Reading the RPB7 surface for a binder

The most distinctive residue of this site is a phenylalanine, second from the start of the target chain, that sits on a strand and offers an exposed aromatic face to a partner. The target is RPB7, a subunit of eukaryotic RNA polymerase II that pairs with RPB4 to form the enzyme's stalk. The binder is a 72-residue minibinder made of three helices. Every structure and every effect described here was computed from modelled interfaces; none was measured in an experiment.

Target, RPB7: MFYHISLEHEILLHPRYFGPQLLDTVKQKLYTEVEGTCTGKYGFVVAVTTIDNIGAGIIQPGQGFVVYPVKYKAIVFRPFKGEVLDAIVTQVNKVGMFAEIGPLSCFISHHSIPEDMQFCPNVNPACYKSKEEDVVIQADDEIRLKIVGTRVDATGIFAIGTLMDDYLGNRIFNVVLQGI
Binder, starting design: ALKRFVINFFNNFDDELTEEELKKIINKLIKQVKIRRQKSSSKKRQKRFEKEIKLTRKLVKFLLKEHRKRKA

Folding the sequences together gives this model.
């Protein structure tokens, strides 16, 4: 889930920033450019912990800037297949539901929602509802899901989840059933 | 979910990181989750989320005090 790993990033710097505060400028650009980003290989970058090395600047002839290779360590968040995680539902529609696992997005196909839960588009907000178990899942509900896979795109990593297992689904209803 | 997500972070790194590092990183994590929630929620749901943040911050203060006691 959370990992402390070594990473590399290239900082582009315009010559106007050269001077005695060059190191501080490179450090601040690093934090700004990497913290809060998501990559498919490493997941979501929570925070930079150490800057291990700022390499020599590499002049980019014809572009008017210098490239600094930076080696650093950061704490990242990356879900793996089979992890059971809690999420907040953000959207519900006919094809399934979208949720957020902390800073990451997750999709749950309607094929991964228990069959007894039916999509109800005619209420506000729309929901999935089971009459037999008196369970509702709608936007802003907390759910427990299992990761069945991850997808990588140009913006980062996207999780694929399922509610098709015991103790998965809306946490409020599951807790009540277990505690009664 | 935010509270449990933060507890999972703390349990992974409480032995590796200092109190100040834990506090700083947890604040950054909470901030990033807030930014993602801001554009997709109603004002009522934003107020509920702000209450969850307050409870999470109280829990973090307790966990950091226990961490300080163990390291002392």
């Amino acid at each position: 889930m959370f990992y402390h790993i070594s990473l590399e990033h290239e900082i582009l710097l315009h010559p106007r920033y050269f001077g005695p505060q060059l190191l501080d400028t490179v450090k601040q650009k690093l934090y700004t450019e990497v913290e809060g980003t998501c990559t498919g290989k490493y997941g979501f970058v929570v925070a930079v912990t150490t800057i291990d090395n700022i390499g020599a600047g590499i002049i980019q002839p014809g572009q008017g800037f210098v490239v600094y290779p930076v080696k650093y360590k950061a704490i990242v968040f990356r879900p793996f297949k089979g992890e059971v995680l809690d999420a907040i539902v953000t959207q519900v529609n006919k094809v399934g539901m979208f949720a957020e696992i902390g800073p990451l997005s997750c999709f749950i196909s309607h094929h991964s929602i228990p069959e007894d839960m039916q999509f109800c588009p005619n209420v506000n907000p729309a929901c999935y509802k089971s009459k037999e178990e008196d369970v509702v899942i709608q936007a802003d509900d907390e759910i427990r899901l299992k990761i069945v896979g991850t997808r990588v795109d140009a913006t980062g990593i996207f999780a694929i989840g399922t509610l098709m297992d015991d103790y998965l689904g809306n946490r409020i209803f599951n807790v009540v059933l277990q505690g009664i | 979910a935010l509270k449990r997500f933060v507890i999972n972070f703390f349990n992974n790194f409480d032995d590796e990181l200092t109190e100040e590092e834990l506090k700083k990183i947890i604040n950054k994590l909470i901030k990033q989750v807030k930014i993602r929630r801001q554009k997709s929620s109603s004002k009522k749901r934003q107020k509920r989320f702000e209450k969850e943040i307050k409870l999470t911050r109280k829990l973090v203060k307790f966990l950091l005090k226990e961490h300080r006691k163990r390291k002392a």

In the starting model, binder residues F5, F9 and F13 on helix 1 lay against target F2, with target F77 and I75 close by. Helix 2 ran over target strand residues F44, V46 and A47, and its K28 formed a salt bridge with target E35. Around this apolar strip the target is strongly acidic, with D86, E100, D140 and E142 near the binder's arginines.

Trial 1 was S41→V, in the loop between helices 2 and 3. S41 had no lasting contact with the target. S41→V was likely neutral for binding the target, relative to the parent sequence, which stayed as it was. V41 made no lasting contact either, so a change of polarity here probably had nothing on the target to act on.

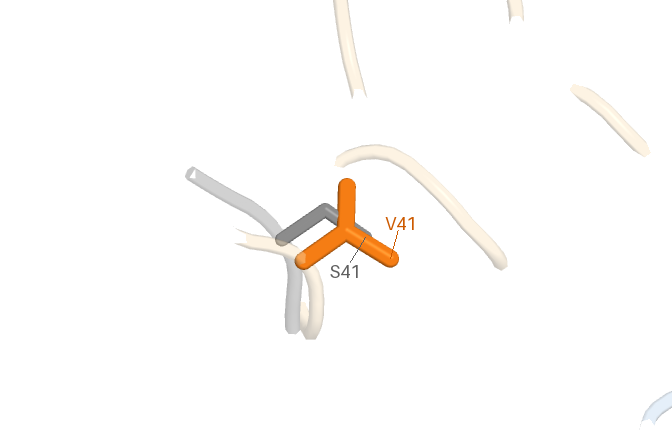
Close-up of S41→V, with the old side chain in gray, the new one in orange and target residues in blue, although none is close enough to be drawn. Here and below, any dashes link polar atoms that lie close in one sampled model; the text follows the consensus of the predictions, so the two can differ.

Trial 2 joined L17→I, in the loop after helix 1, + K28→M on helix 2. L17 had only a marginal contact with target I75, while K28 lay along target E35 and paired with its charge. Modeling suggested that, upon this double replacement, the binder lost a great deal of affinity for the target, and the parent sequence was kept. The model gave no reliable placement for the new side chains. Methionine cannot pair with E35, which may have contributed, but the two changes were not separated.

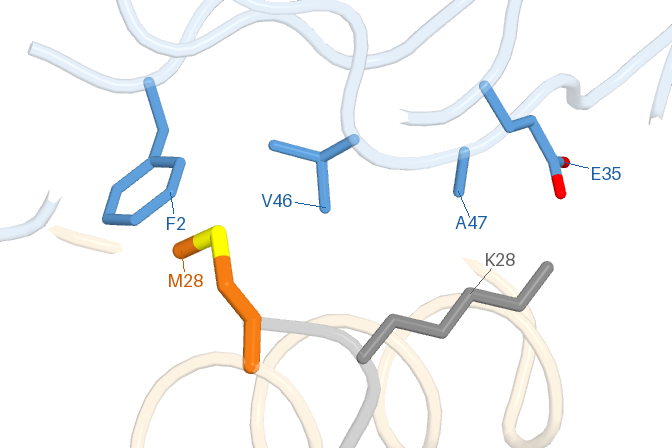
Close-up of K28→M from the double replacement, with target residues F2, E35, V46 and A47.

Trial 3 was Q32→F, in the middle of helix 2, where Q32 rested on target G36 and F44. With this replacement, the predicted hold of the binder on the target tightened, and F32 was carried forward into the parent sequence. F32 kept both contacts and added target E35 and V46. The likely reason is that an aromatic ring suits the apolar surface of F44 and V46 better than a polar amide does.

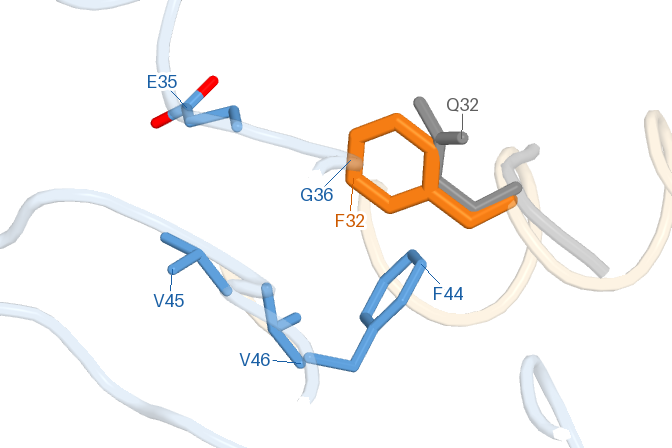
Close-up of Q32→F, with target residues E35, G36, F44, V45 and V46.

Trial 4 was L29→A, one turn before F32 on helix 2. L29 sat against target F2. For L29→A, predicted binding deteriorated versus the parent sequence, which remained in place. A29 kept only a slight contact with target V46, and K28 lost its contacts with target E35 and A47. Alanine is probably too small to fill the space beside F2.

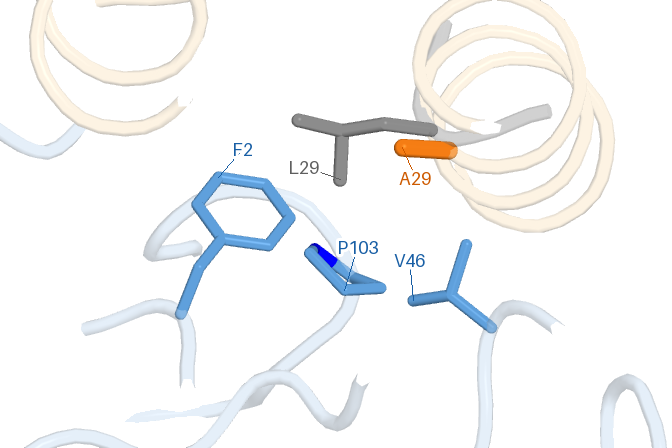
Close-up of L29→A, with target residues F2, V46 and P103.

Trial 5 was I25→F, near the start of helix 2, where I25 touched target A47 and I75. The I25→F variant bound the target about equally well, probably, and the parent sequence did not change. F25 held both contacts and reached target T49 as well, while F13 lost its contact with target H4. One apolar side chain had replaced another, which may be why little changed.

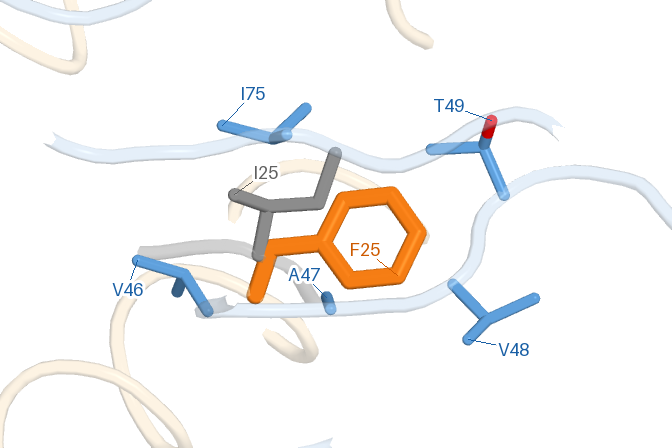
Close-up of I25→F, with target residues V46, A47, V48, T49 and I75.

Trial 6 returned to position 29 with L29→K, again replacing the leucine that met target F2. Basically, L29→K pushed predicted binding sharply downward, and L29 was retained. The model no longer placed the binder reliably. A charged side chain is costly to bury against an apolar neighbor such as F2, which is the probable cause.

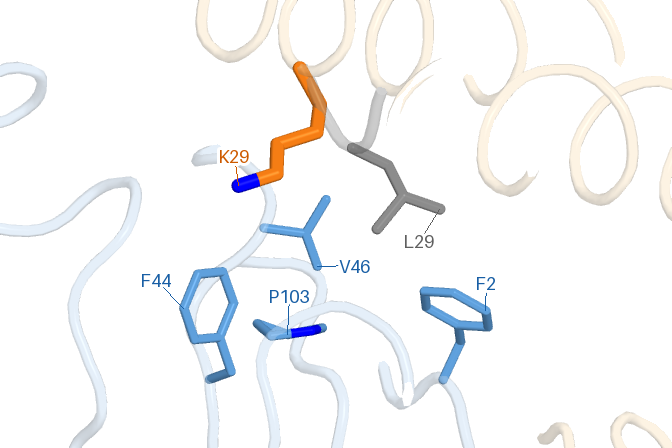
Close-up of L29→K, with target residues F2, F44, V46 and P103.

Trial 7 joined I7→L on helix 1 + R37→K on helix 2. I7 had no lasting contact with the target, whereas R37 touched target I88 and formed a salt bridge with target E100. The pair was likely detrimental to binding the target, relative to the parent sequence, which was kept. K37 preserved the salt bridge with E100 but lost I88, and the neighboring R36 lost its own salt bridge with E100. That loss may account for the decline, though the pair cannot be split.

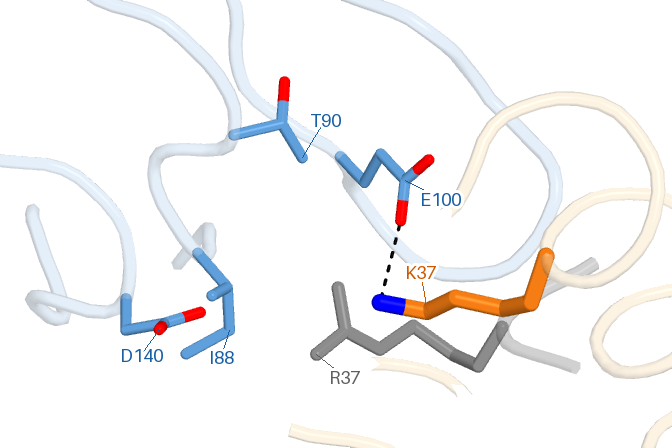
Close-up of R37→K from the double replacement, with target residues I88, T90, E100 and D140.

Trial 8 was L29→V, a smaller apolar side chain in place of the leucine against target F2. Modeling suggested that, upon L29→V, the binder lost much of its affinity for the target, so L29 stayed. No dependable pose was found for V29. Valine is shorter than leucine and may not reach F2 as well, but the contacts do not explain why it fared worse than the still smaller alanine.

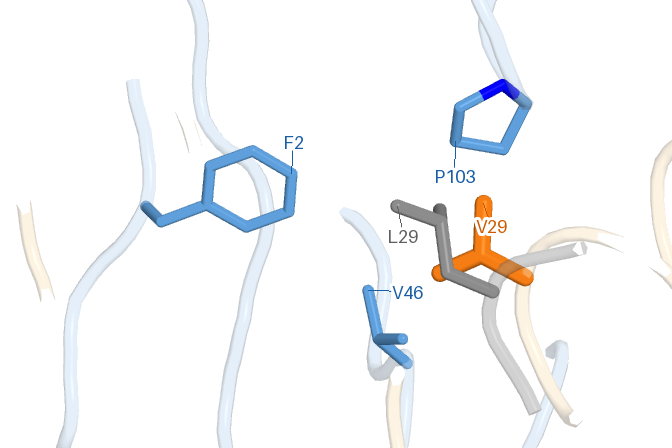
Close-up of L29→V, with target residues F2, V46 and P103.

Trial 9 joined F32→V + R36→P, both on helix 2. F32 covered target E35, G36, F44 and V46. R36 formed a salt bridge with target E100 and hydrogen bonds to S105 and to the backbone of P103. With the two replacements together, the predicted hold of the binder on the target loosened severely, and neither was carried forward. The modelled pose was no longer reliable. Proline tends to break a helix and has no charge to offer E100, a plausible cause, but the share owed to F32→V is unknown.

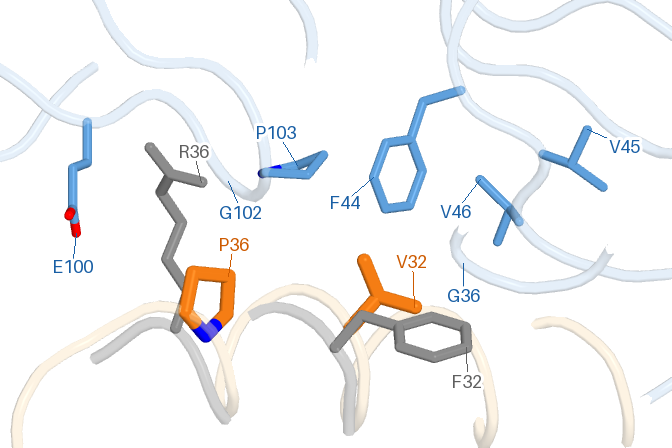
Close-up of F32→V + R36→P, with target residues G36, F44, V45, V46, E100, G102 and P103.

Trial 10 was N12→Q on helix 1, where N12 only grazed target F2. For N12→Q, predicted binding improved over the parent sequence, and Q12 was carried forward. The Q12 side chain formed a hydrogen bond to the backbone of F2 and lay against that residue. Glutamine has the same amide as asparagine on a longer side chain, so the extra reach is the likely reason.

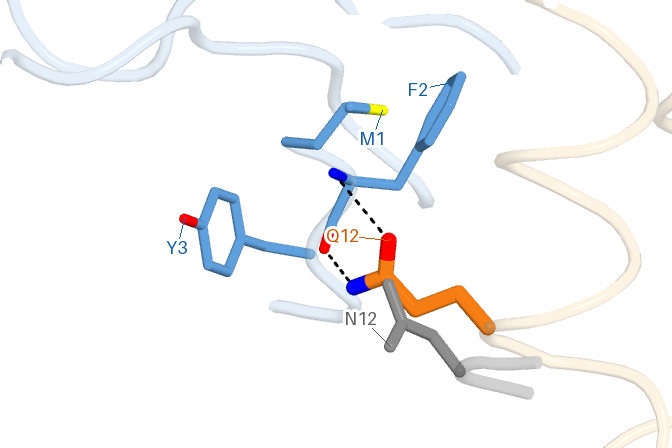
Close-up of N12→Q, with target residues M1, F2 and Y3.

Trial 11 was V33→N on helix 2, where V33 sat against target G102. The V33→N variant bound the target far worse, probably, and the parent sequence was unchanged. N33 had no lasting contact with the target, and I25 lost its contact with target A47. Putting a polar amide where an apolar side chain had been in contact probably carried a cost.

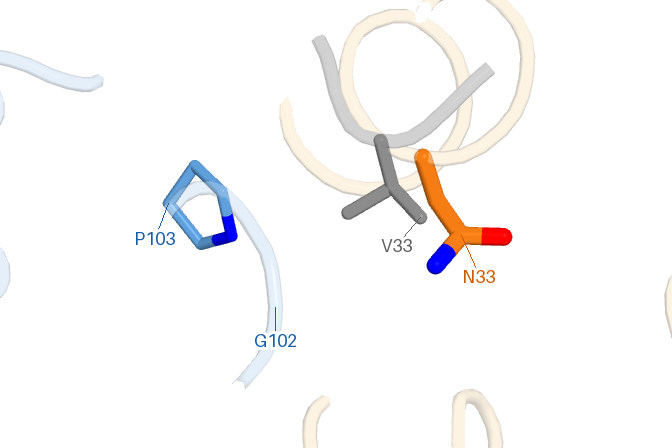
Close-up of V33→N, with target residues G102 and P103.

Trial 12 was A1→K, at the very start of the binder. A1 touched target A87, I88 and E142, and its backbone formed a hydrogen bond with E142. Basically, A1→K pushed predicted binding far downward, and A1 was kept. The backbone hydrogen bond survived, but the contacts with A87 and I88 were gone. A positive charge ought to suit this acidic corner, so the contacts alone do not explain so large a loss.

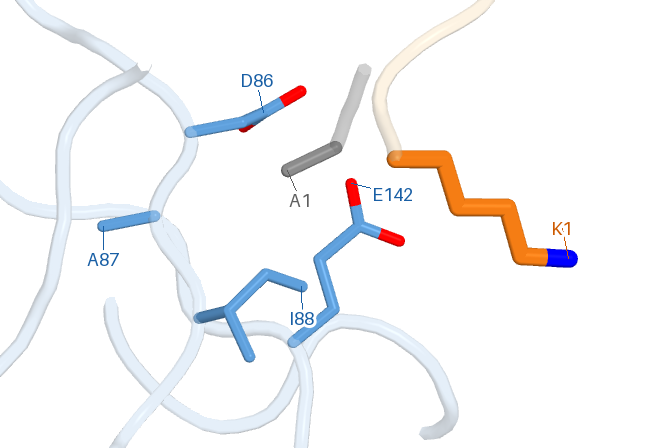
Close-up of A1→K, with target residues D86, A87, I88 and E142.

Trial 13 was K28→T on helix 2. K28 lay along target E35 and A47 and formed a salt bridge with E35. K28→T was likely strongly detrimental to binding the target, relative to the parent sequence, which was retained. The model found no dependable pose. Threonine is short and uncharged, so it cannot replace the salt bridge, and this probably mattered.

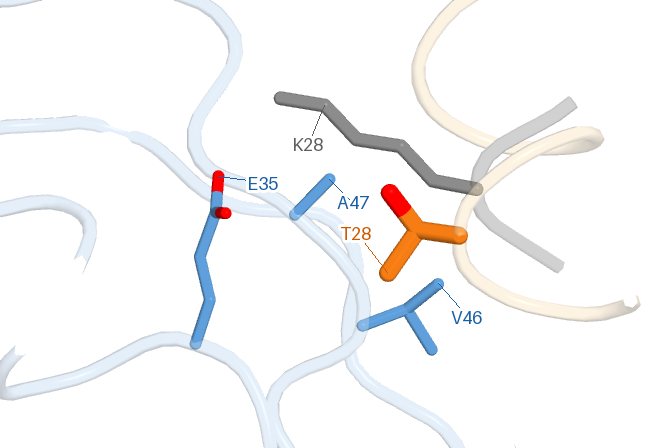
Close-up of K28→T, with target residues E35, V46 and A47.

Trial 14 joined R4→H on helix 1 + F32→L on helix 2. R4 sat near target R144, a like charge, while F32 covered target E35, G36, F44 and V46. Modeling suggested that, upon this double replacement, the binder retained its affinity for the target, and the parent sequence stayed as it was. H4 formed hydrogen bonds with target D86 and E142. L32 kept G36 and F44, lost E35 and V46, and gained P103. Leucine is still large and apolar, which may be why it was tolerated, although a gain at one position could have hidden a loss at the other.

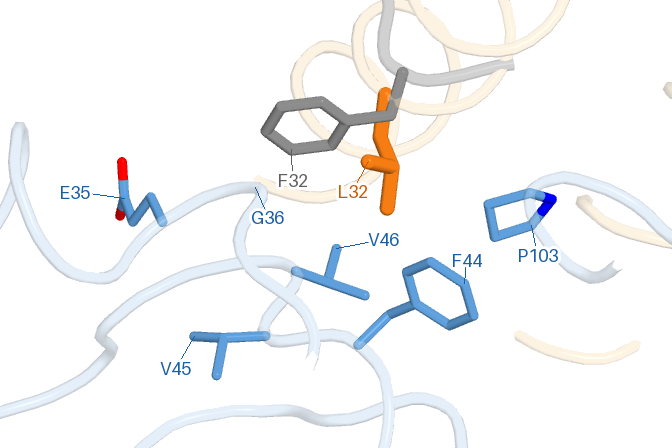
Close-up of F32→L from the double replacement, with target residues E35, G36, F44, V45, V46 and P103.

Trial 15 joined I25→V on helix 2 + R45→T at helix 3. I25 touched target A47, and R45 formed a salt bridge with target D140. With both replacements, the predicted hold of the binder on the target tightened, and both were carried forward. V25 touched A47 and I75, and T45 exchanged the salt bridge for a hydrogen bond with D140. F5 also gained target M1 and I101. The contacts do not show which replacement helped.

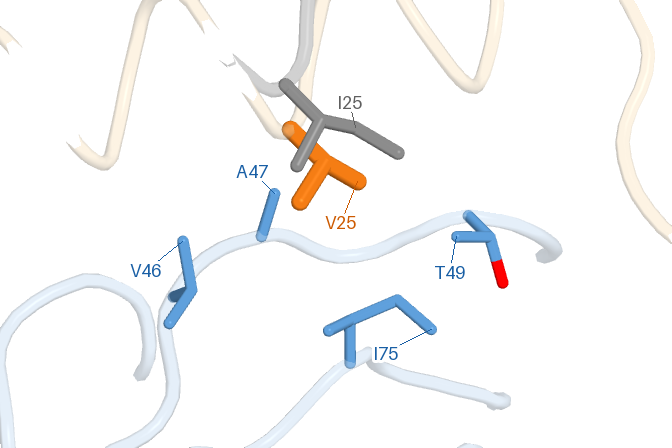
Close-up of I25→V from the double replacement, with target residues V46, A47, T49 and I75.

Trial 16 was F62→L on helix 3, where F62 had no lasting contact with the target. For F62→L, predicted binding held steady versus the parent sequence, which was not altered. L62 did not meet the target either, and the only recorded change was that A1 lost its contact with target D86. One apolar side chain had replaced another away from the interface, so a small effect is unsurprising.

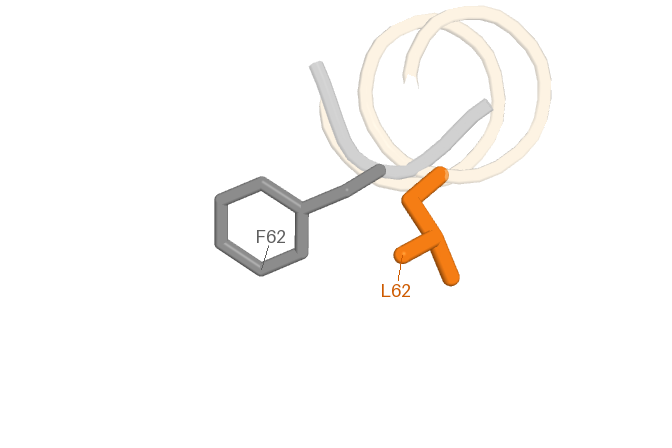
Close-up of F62→L, with no target residue close enough to be drawn.

Trial 17 was R36→K on helix 2. R36 touched target E100, P103 and L104, with a salt bridge to E100 and hydrogen bonds to S105 and the backbone of P103. The R36→K variant bound the target about equally well, probably, and R36 was kept. K36 stayed against E100 and P103 and kept the hydrogen bond to S105, but lost the salt bridge and the bond to the P103 backbone. Lysine keeps the positive charge near E100, which may have been enough.

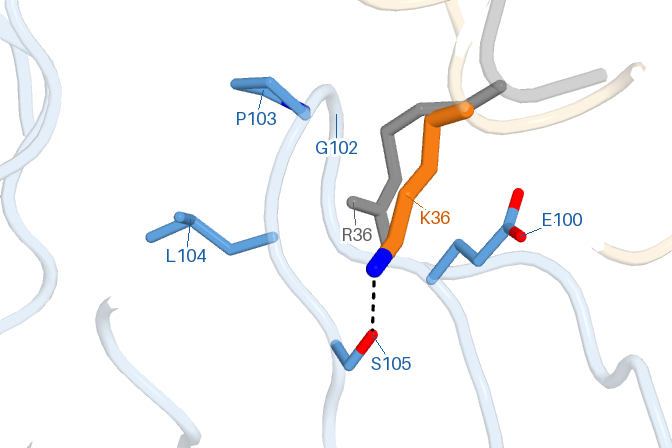
Close-up of R36→K, with target residues E100, G102, P103, L104 and S105.

The overall best was therefore the parent sequence left by trial 15, carrying N12→Q, I25→V, Q32→F and R45→T. It is predicted to bind far better than the starting design.

Binder, best design: ALKRFVINFFNQFDDELTEEELKKVINKLIKFVKIRRQKSSSKKTQKRFEKEIKLTRKLVKFLLKEHRKRKA

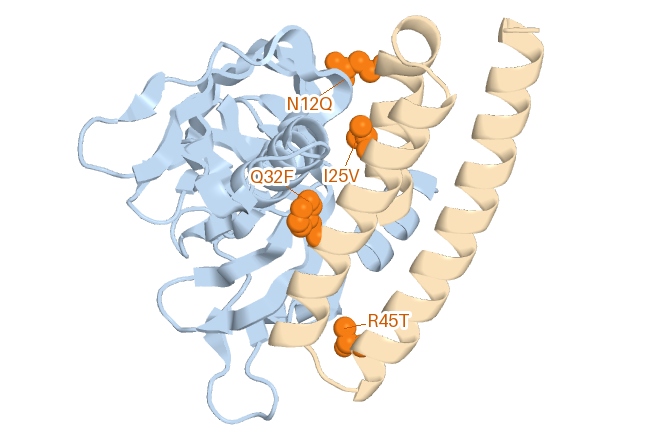
The whole final complex, with the target in pale blue, the binder in pale orange and the side chains that differ from the start as orange spheres.

The predictions favor a binder that sets an apolar strip against this target and surrounds it with positive charge. Helix 2 carries most of the tested positions. Position 29 wants leucine beside target F2, since alanine, valine and lysine all lowered predicted binding. Position 32 wants a large apolar side chain over target F44: phenylalanine improved on glutamine, and leucine seemed tolerated, though only alongside R4→H. Position 33 favors valine over asparagine near target G102, and position 25 accepts isoleucine or phenylalanine, with valine acceptable at least together with R45→T.

The charged positions are less uniform. Position 28 appears to need lysine for target E35, as threonine failed alone and methionine failed in a pair. Position 36 accepts arginine or lysine near target E100, while proline is best avoided, with the caution that it was tried only with F32→V. Position 37 is better left as arginine, though its lysine variant came with I7→L. Position 45 can give up its charge and still meet target D140 through threonine, at least beside I25→V.

On helix 1, position 12 rewards a side chain long enough to reach the backbone of target F2, as glutamine does. The phenylalanines at 5, 9 and 13 line the same apolar patch but were never replaced, so their importance is inferred from contacts alone. Position 1 favors alanine over lysine, for reasons the model leaves open. Positions 41 and 62, away from the target, offered little to gain in the replacements tried.